Designing a minibinder for a Copia-like retrotransposon protein

The starting design is a 94-residue minibinder that lays two helices against the target, a retrotransposon Copia-like N-terminal domain-containing protein from Triticinae. All structures and binding effects here are computed predictions, not laboratory measurements.

Target sequence: MSSSSSTVQASLGQVAEKLTRTNYVLWRAQVTPQLRGAGFFGYVDGTMPEPVKFLTTKDKDGKEEKTPNPLHPIWFREGQQVLGYLLNTLTKEVLVQVTSIA

Starting binder: NKKKKKEEEEEEEEEEEEEEAALQQEMLYKLLEVFEEFARDILEEIKENGSSSGSSSDKDEEEIKEALTMAKAELQMLKYEKRRYKRYLEELLN

Folding the sequences together gives this model.
């Protein structure tokens, strides 16, 4: 866990072509290794779960004390960056399909 | 009444933050669904081209076998990743 590693990992490469129905294999071959190598693929495959927002500890009297978990804002920002990167690699047609929420 | 209203406002703010995090994860899951659809479409296209081509050499046949193997592996990996993500999302909802 390190806040400095989360701020310097963002050099994900461009894709040769934006994602279409016919170029998925090429697109994935360029995108997936970069996400895995940078340590970000867990946001896509579900292995980077949302951390708790507050840490619960007890003070000297045994009362619960909540403090902000610094991992949560890092998780959210990195997940947004991964999502934004992926959305920016999509053609408009695919982007509409992904943002069409039922 | 004022204390009760203050608690409701704090709960509403927490709920909005939870919704933003949930939306992020739902959109990433939607991406997996789209990737699976595309992988499935590619697999079907390869099957149609392999069967409807009347003229093929040994080299072309080997390339089709390799493409089928890769497409099947990609689809299997996506199904696994999607199933894992769905289980994770279900655990968030209890």
């Amino acid at each position: 866990m390190s806040s400095s590693s989360s701020t310097v990992q963002a050099s994900l490469g461009q894709v040769a072509e934006k994602l279409t129905r016919t170029n998925y294999v090429l697109w994935r071959a360029q995108v997936t290794p970069q996400l895995r190598g940078a340590g970000f693929f867990g946001y896509v495959d579900g292995t980077m779960p949302e951390p708790v927002k507050f840490l619960t500890t007890k003070d000297k009297d045994g009362k619960e004390e909540k403090t902000p978990n610094p991992l949560h804002p890092i998780w959210f920002r990195e997940g947004q960056q991964v999502l934004g990167y992926l959305l920016n690699t999509l053609t408009k047609e695919v982007l509409v399909q992904v943002t069409s929420i039922a | 009444n004022k204390k009760k209203k203050k608690e409701e406002e704090e709960e509403e703010e927490e709920e909005e933050e939870e919704e933003e995090a949930a939306l992020q994860q739902e959109m990433l899951y939607k991406l997996l669904e789209v990737f699976e659809e595309f992988a499935r479409d590619i697999l079907e296209e390869i099957k149609e081209n392999g069967s409807s081509s009347g003229s093929s050499s040994d080299k072309d046949e080997e390339e089709i076998k390799e493409a089928l193997t890769m497409a099947k592996a990609e689809l299997q990996m996506l199904k696994y990743e999607k199933r894992r993500y769905k289980r994770y999302l279900e655990e968030l909802l209890n």

On the binder's first helix, Q24 hydrogen-bonds to target Q80, while M27, L28, L31, V34, F35 and F38 cover a largely nonpolar surface running from target L83 and V98 to L19 and Y24. Binder E37 and D41 form salt bridges with target R21. The second helix reaches target R28 and the stretch from F41 to E50.

Each round makes mutations in the binder and compares the result with the template, the best design so far.

1. Would the binder bind better or worse after M27L/V34W? Far worse, the prediction says. In the template, M27 rests on target L83 and L87, and V34 on target Q97 and V98. The variant has no reliable pose, so its contacts are unknown. Tryptophan may be too bulky for valine's place, though M27L could also contribute.

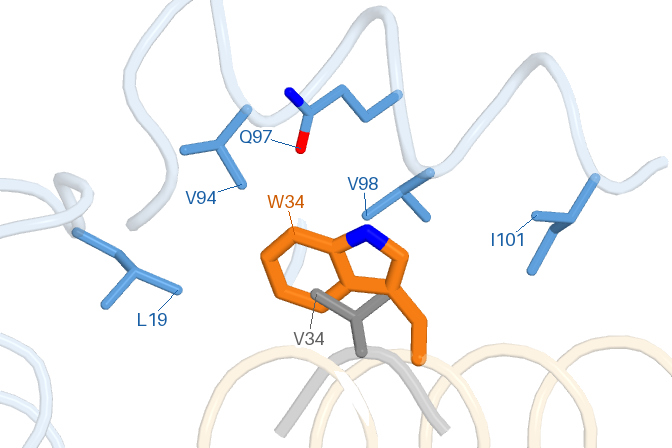
V34W near target V94, Q97 and V98, with the old side chain gray, the new one orange and target residues blue. Throughout, dashed lines are the polar contacts of just the one model drawn; the description keeps to bonds found in a majority of the models.

2. Does Q25V/Y88L send predicted binding up or down, or leave it flat? Flat, so the template stays. Valine touches target W75 as glutamine did. Leucine keeps tyrosine's packing on target P49 but loses its hydrogen bond to the target's E50 backbone. That bond may be dispensable, or other changes may offset its loss.

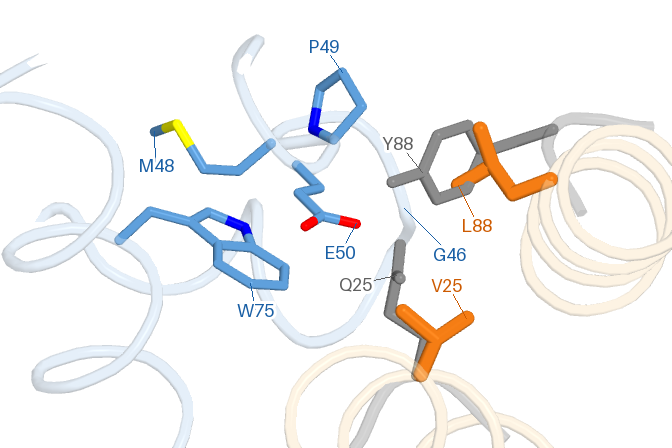
Y88L and Q25V with target P49, E50 and W75.

3. How should L32E/V34Y rank against the template in predicted binding? Far below it, with no dependable pose. Binder L32 lies against target V44, a poor partner for a charged glutamate. Tyrosine again puts a large ring where valine fits against target Q97 and V98, which strengthens the suspicion of crowding without proving it.

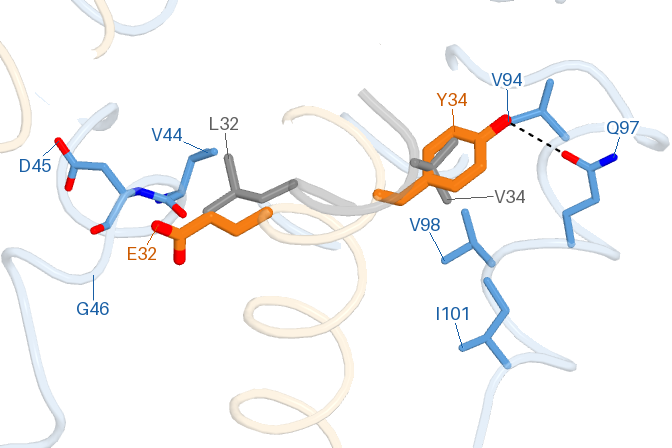
V34Y and L32E with target V44, Q97 and V98.

4. What happens to binding when the binder carries Q25L/L78I? It is predicted to improve, and this variant becomes the template. Leucine replaces polar glutamine against target W75, plausibly a better match for that ring, although valine brought no evident gain in round 2. Isoleucine packs against target Y24, which L78 only grazed. Either mutation could account for the improvement.

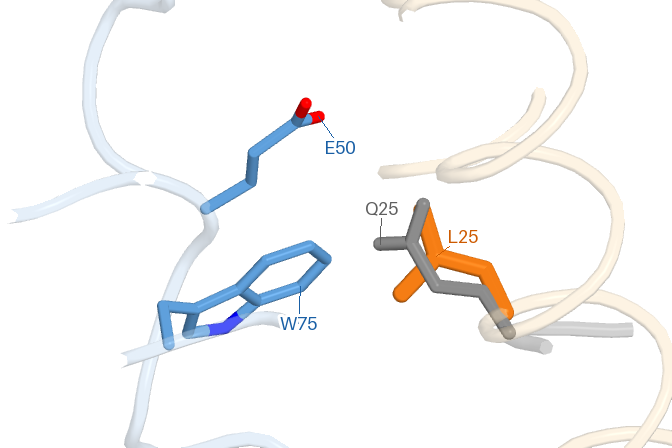
Q25L with target E50 and W75.

5. Is E14Q/L31F a good or bad idea for binding? Bad, as modelled: binding drops. Binder residue 14, previously just brushing target K53 and F54, now makes a hydrogen bond and packs there. Phenylalanine keeps leucine's contacts with target L86 and V98 and adds L83, L87 and L90. Yet binder F35 loses target L19, so the larger ring may disturb its neighbors' fit despite touching more.

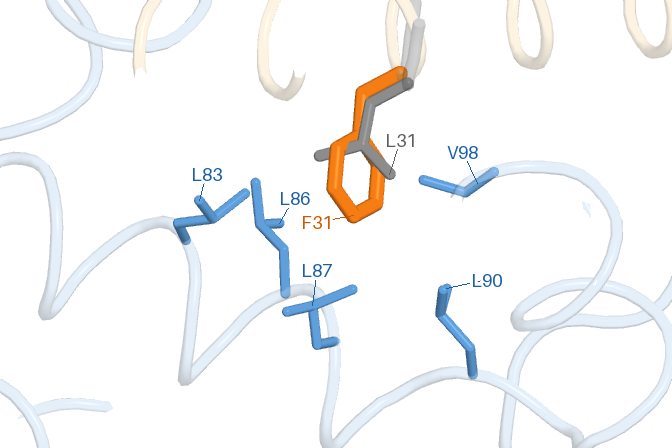
L31F among target L83, L86, L87, L90 and V98.

6. With E17G/F35L, would you expect a stronger or weaker binder? Weaker, by prediction. Leucine still meets target Y24 and W27 but falls short of L19, which phenylalanine reaches, and binder E37 loses its hydrogen bond to target Q97. Residue 17 hardly touches target K53 either way, though glycine could destabilize the helix.

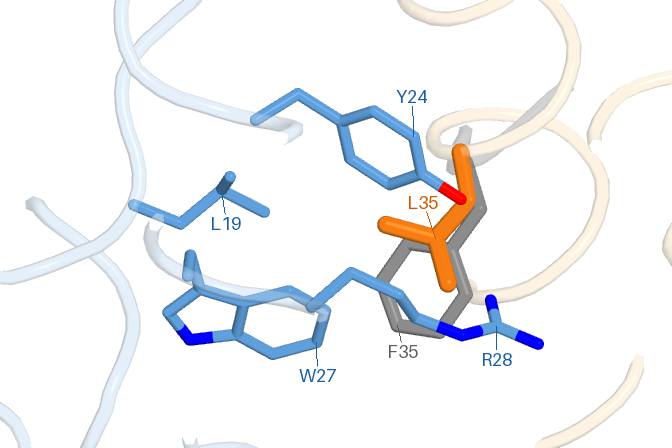
F35L with target L19, Y24, W27 and R28.

7. Is the binder expected to bind better or worse after F38V/D41E? Neither, it should be similar, and the template stays. Glutamate preserves the salt bridge to target R21. Valine also touches R21 but gives up phenylalanine's packing on target L19, T20, Y24 and V94. New contacts from binder I42 to target R21 and T22 may compensate, but the contacts do not fully explain this tolerance.

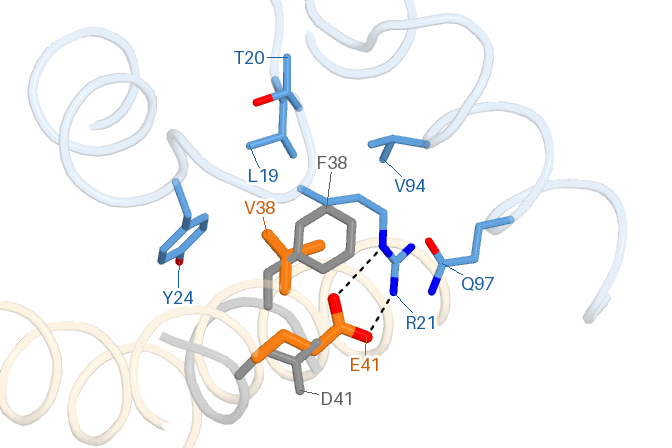
F38V and D41E with target L19, T20, R21, Y24 and V94.

8. Up, down or flat: where does E81N/Y85I take predicted binding? Sharply down. Asparagine hydrogen-bonds to the target's V44 backbone but cannot keep glutamate's salt bridge to target R28. Isoleucine makes no lasting contact, whereas tyrosine bonds to the target's Y43 backbone and rests on G46. Together, these losses probably loosen the second helix's grip.

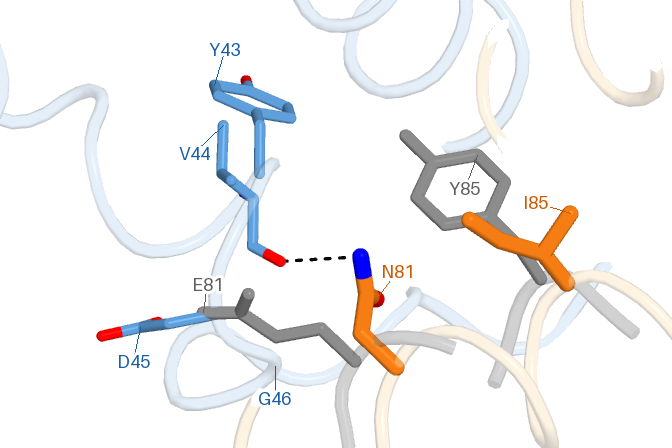
E81N and Y85I with target Y43, V44, D45 and G46, the old binder laid onto the new pose.

9. Where should F35L/E37S rank against the template? Below it in predicted binding. Leucine again misses target L19, and short, neutral serine loses both glutamate's salt bridge to target R21 and its hydrogen bond to Q97. The echo of round 6 suggests that position 35 prefers phenylalanine, though F35L is never tested alone.

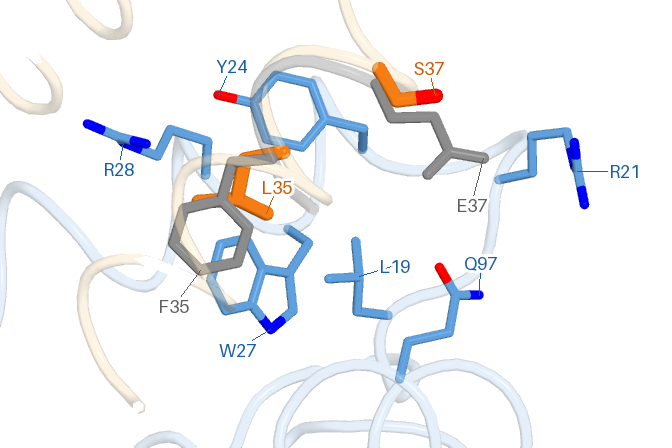
F35L and E37S with target L19, R21, Y24, W27 and Q97.

10. What becomes of binding with L32I/D41L? It is predicted to deteriorate greatly. Binder residue 32 only skims target V44, before and after. The clearer change is at 41, where leucine cannot form aspartate's salt bridge to target R21. Since glutamate is tolerated in round 7, the negative charge probably matters.

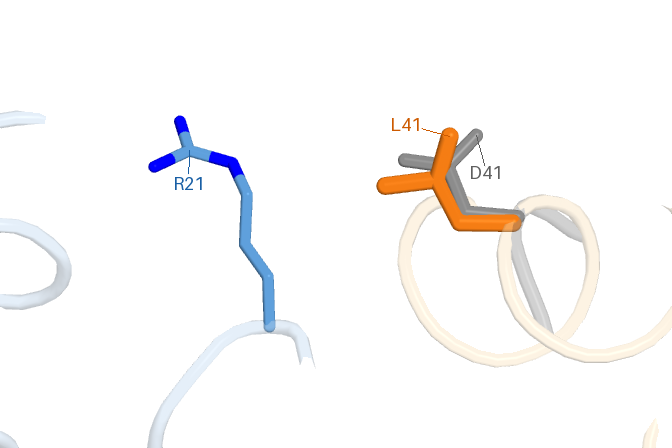
D41L beside target R21.

11. And E74T/L92F, good idea or bad? Good, as modelled: affinity rises, and these mutations join Q25L/L78I in the template. Threonine gives up glutamate's hydrogen bond to target Y24 and salt bridge to R28, instead packing on Y24 and V25, while binder M77 settles against R28. Phenylalanine packs on target P49, whereas L92 only brushed E50. Better packing may outweigh the lost polar bonds, but the credit cannot be divided.

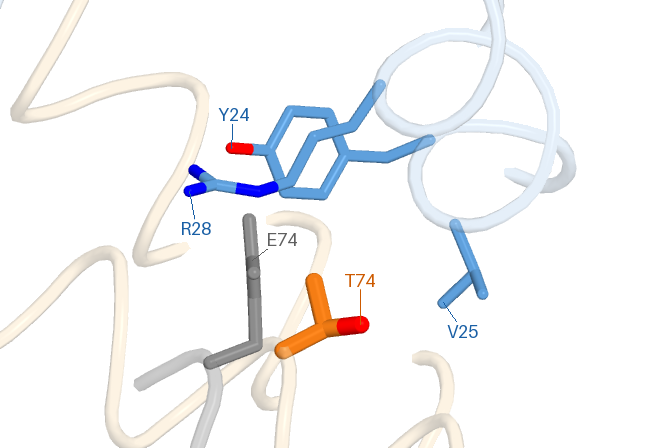
E74T with target Y24, V25 and R28.

12. Would Q24R/A39V make a stronger or weaker binder? Much weaker, in the prediction, with no trustworthy pose. The template's Q24 fits against target F76 and G79 and hydrogen-bonds to both the side chain and backbone of Q80. Long, charged arginine may not reproduce that arrangement, and valine may crowd target Y24 where alanine fits.

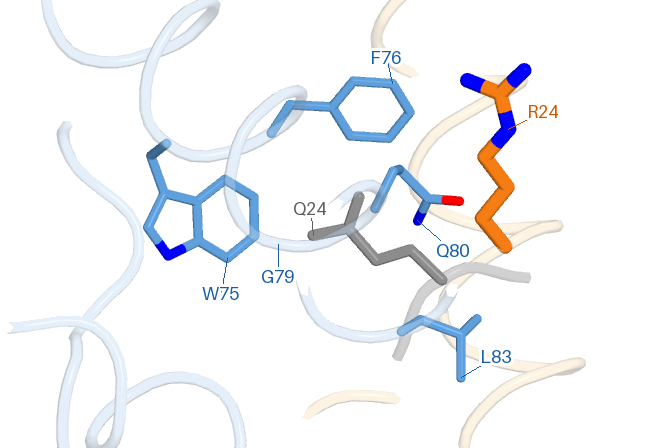
Q24R with target W75, F76, G79, Q80 and L83.

13. Would binding be better or worse after A21E/Y88K? Far worse, according to the model. Glutamate leaves alanine's spot on target W75, bonding to target K53 and H72 but approaching the like charge of E50. Binder L25 loses W75 too. Lysine trades tyrosine's contacts with target P49 and E50 for a hydrogen bond to the G46 backbone. The new polar bonds apparently cannot offset the repulsion and lost packing.

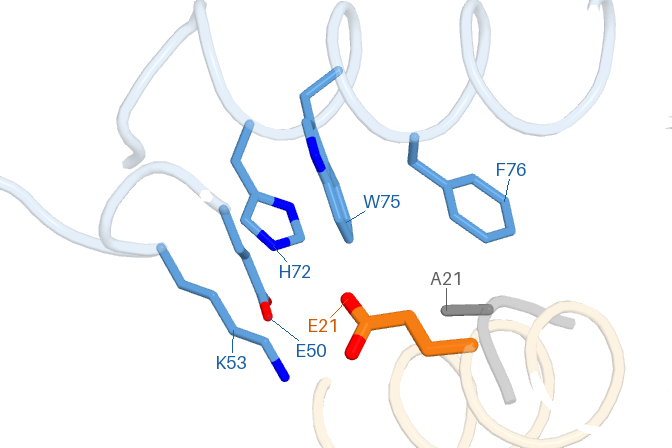
A21E with target E50, K53, H72, W75 and F76.

14. Does E14V/G50I move predicted binding up, down or not at all? It stays about flat, and the template is unchanged. Neither original residue holds steady contact with the target. Valine just grazes target K53, and isoleucine stays clear. Binder E18 loses its salt bridge to K53 without evident cost, suggesting that this edge contributes little.

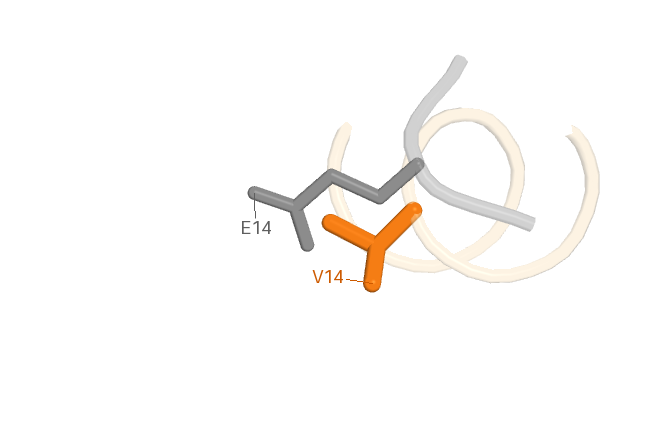
E14V, with no target residue near enough to be drawn.

15. How should F38M/E81L rank against the template? Far below in predicted binding, and without a credible pose. Methionine removes the ring lying among target L19, R21, Y24 and V94, and leucine removes the charge paired with target R28. Round 7 tolerates valine at 38 while round 8 suffers with asparagine at 81, making E81L the likelier cause.

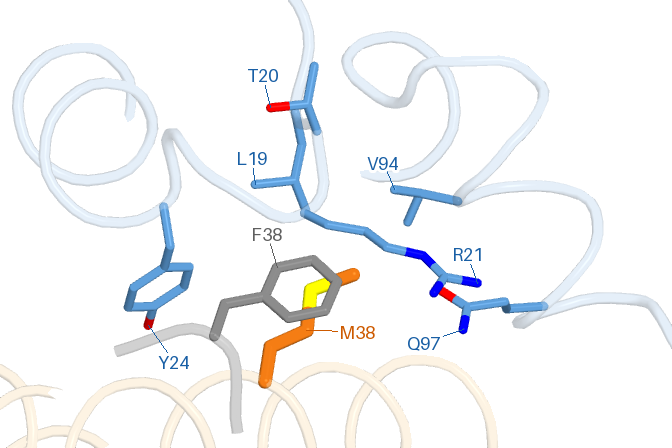
F38M with target L19, T20, R21, Y24 and V94.

16. What happens to binding with L32H/Y85I? It is predicted to fall steeply, and no convincing pose emerges. The template's Y85 lies on target V44 and G46, which isoleucine may be too short to reach, as in round 8. Binder L32 has little target contact, yet every pair altering it fares poorly, so it might support the binder's own fold.

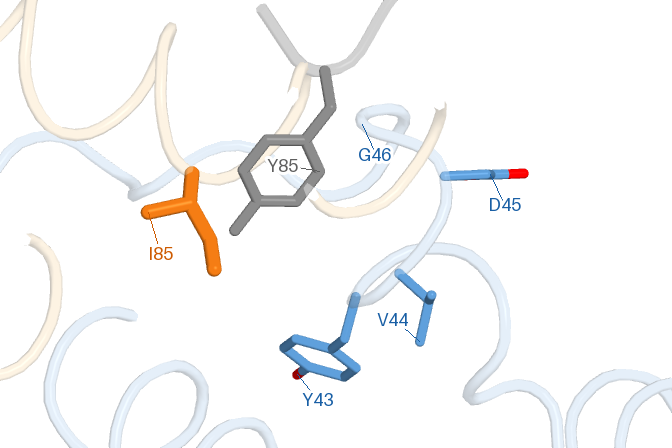
Y85I with target Y43, V44, D45 and G46, the variant laid onto the earlier design's pose.

17. Is L28D/M70V a good or bad idea for binding? Very bad, by prediction, leaving the pose uncertain. Binder L28 packs on target L83, and aspartate would bury a charge against that nonpolar side chain. This seems the likelier problem, though valine may also lose methionine's reach to target V25.

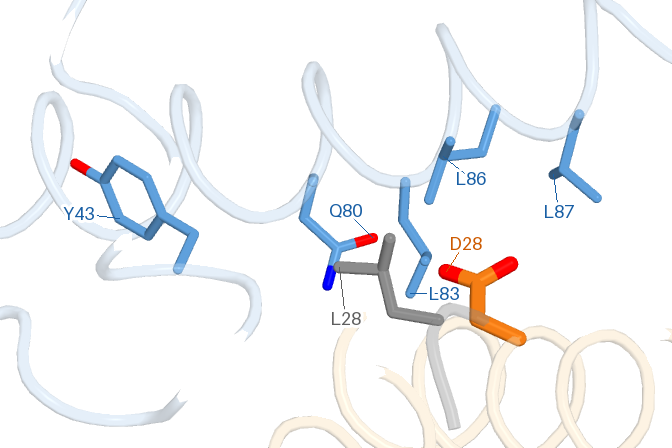
L28D with target Y43, Q80, L83, L86 and L87.

18. Would you call the Q24Y/M27W variant a stronger or weaker binder? Much weaker, as computed, with no reliable placement on the target. Tyrosine removes the glutamine that bonds to target Q80, and tryptophan replaces the flexible methionine on target L83 and L87. Two large rings about a helical turn apart may hold the surfaces open.

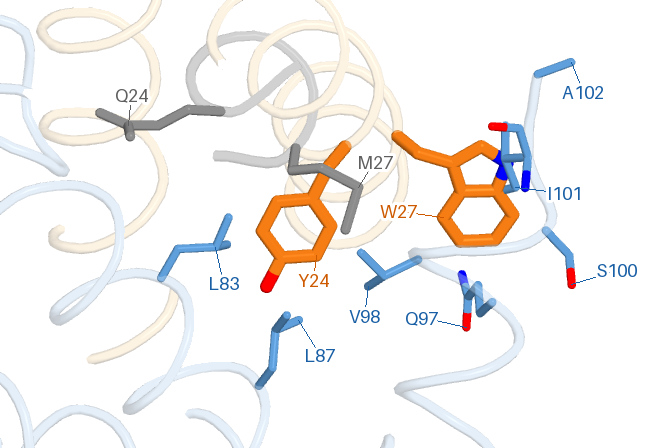
Q24Y and M27W with target L83, L87, V98 and I101, the variant laid onto the earlier design's pose.

19. Would the binder bind better or worse after F35Y/A39K? Far worse, in the model, and its pose cannot be trusted. Tyrosine adds a hydroxyl where phenylalanine nestles among target L19, Y24 and W27. Lysine puts a long, charged chain where alanine touches target Y24. Either could disrupt a close fit.

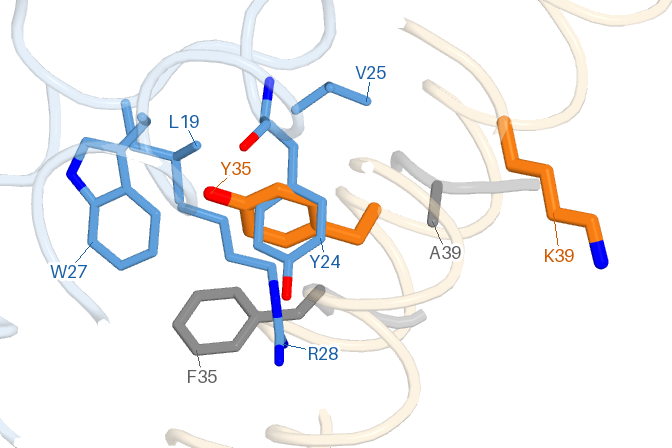
F35Y and A39K with target L19, Y24, V25 and W27, the variant laid onto the earlier design's pose.

The best design overall is the template from round 11, carrying Q25L/E74T/L78I/L92F. It has a confidently modelled interface and is predicted to bind far better than the start.

Final binder: NKKKKKEEEEEEEEEEEEEEAALQLEMLYKLLEVFEEFARDILEEIKENGSSSGSSSDKDEEEIKEALTMAKATLQMIKYEKRRYKRYLEEFLN

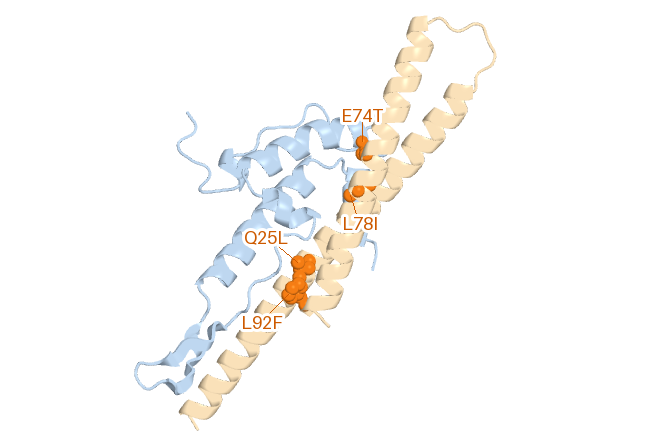
The whole final complex, with the target pale blue, the binder pale orange and side chains that differ from the start shown as orange spheres.

So what does this target want? Because mutations come in pairs, single-position preferences remain inferences. The predictions favor a closely fitted nonpolar face on the binder's first helix: M27, L28 and L31 against target L83, L86 and L87, compact V34 against target V98, and F35 and small A39 against target Y24. Binder A21 and L25 suit target W75, while position 38 appears more forgiving.

Around this face, the predictions favor glutamine at binder 24 for target Q80, acidic side chains at 37 and 41 for target R21, and glutamate at 81 for target R28. On the second helix they also favor T74 against target Y24 and V25, paired with F92 on target P49, along with Y85 on target V44 and G46. They argue against large rings at binder 24, 27, 31 and 34, charges at 21, 28, 32 and 39, and removing the charge at 41 or 81.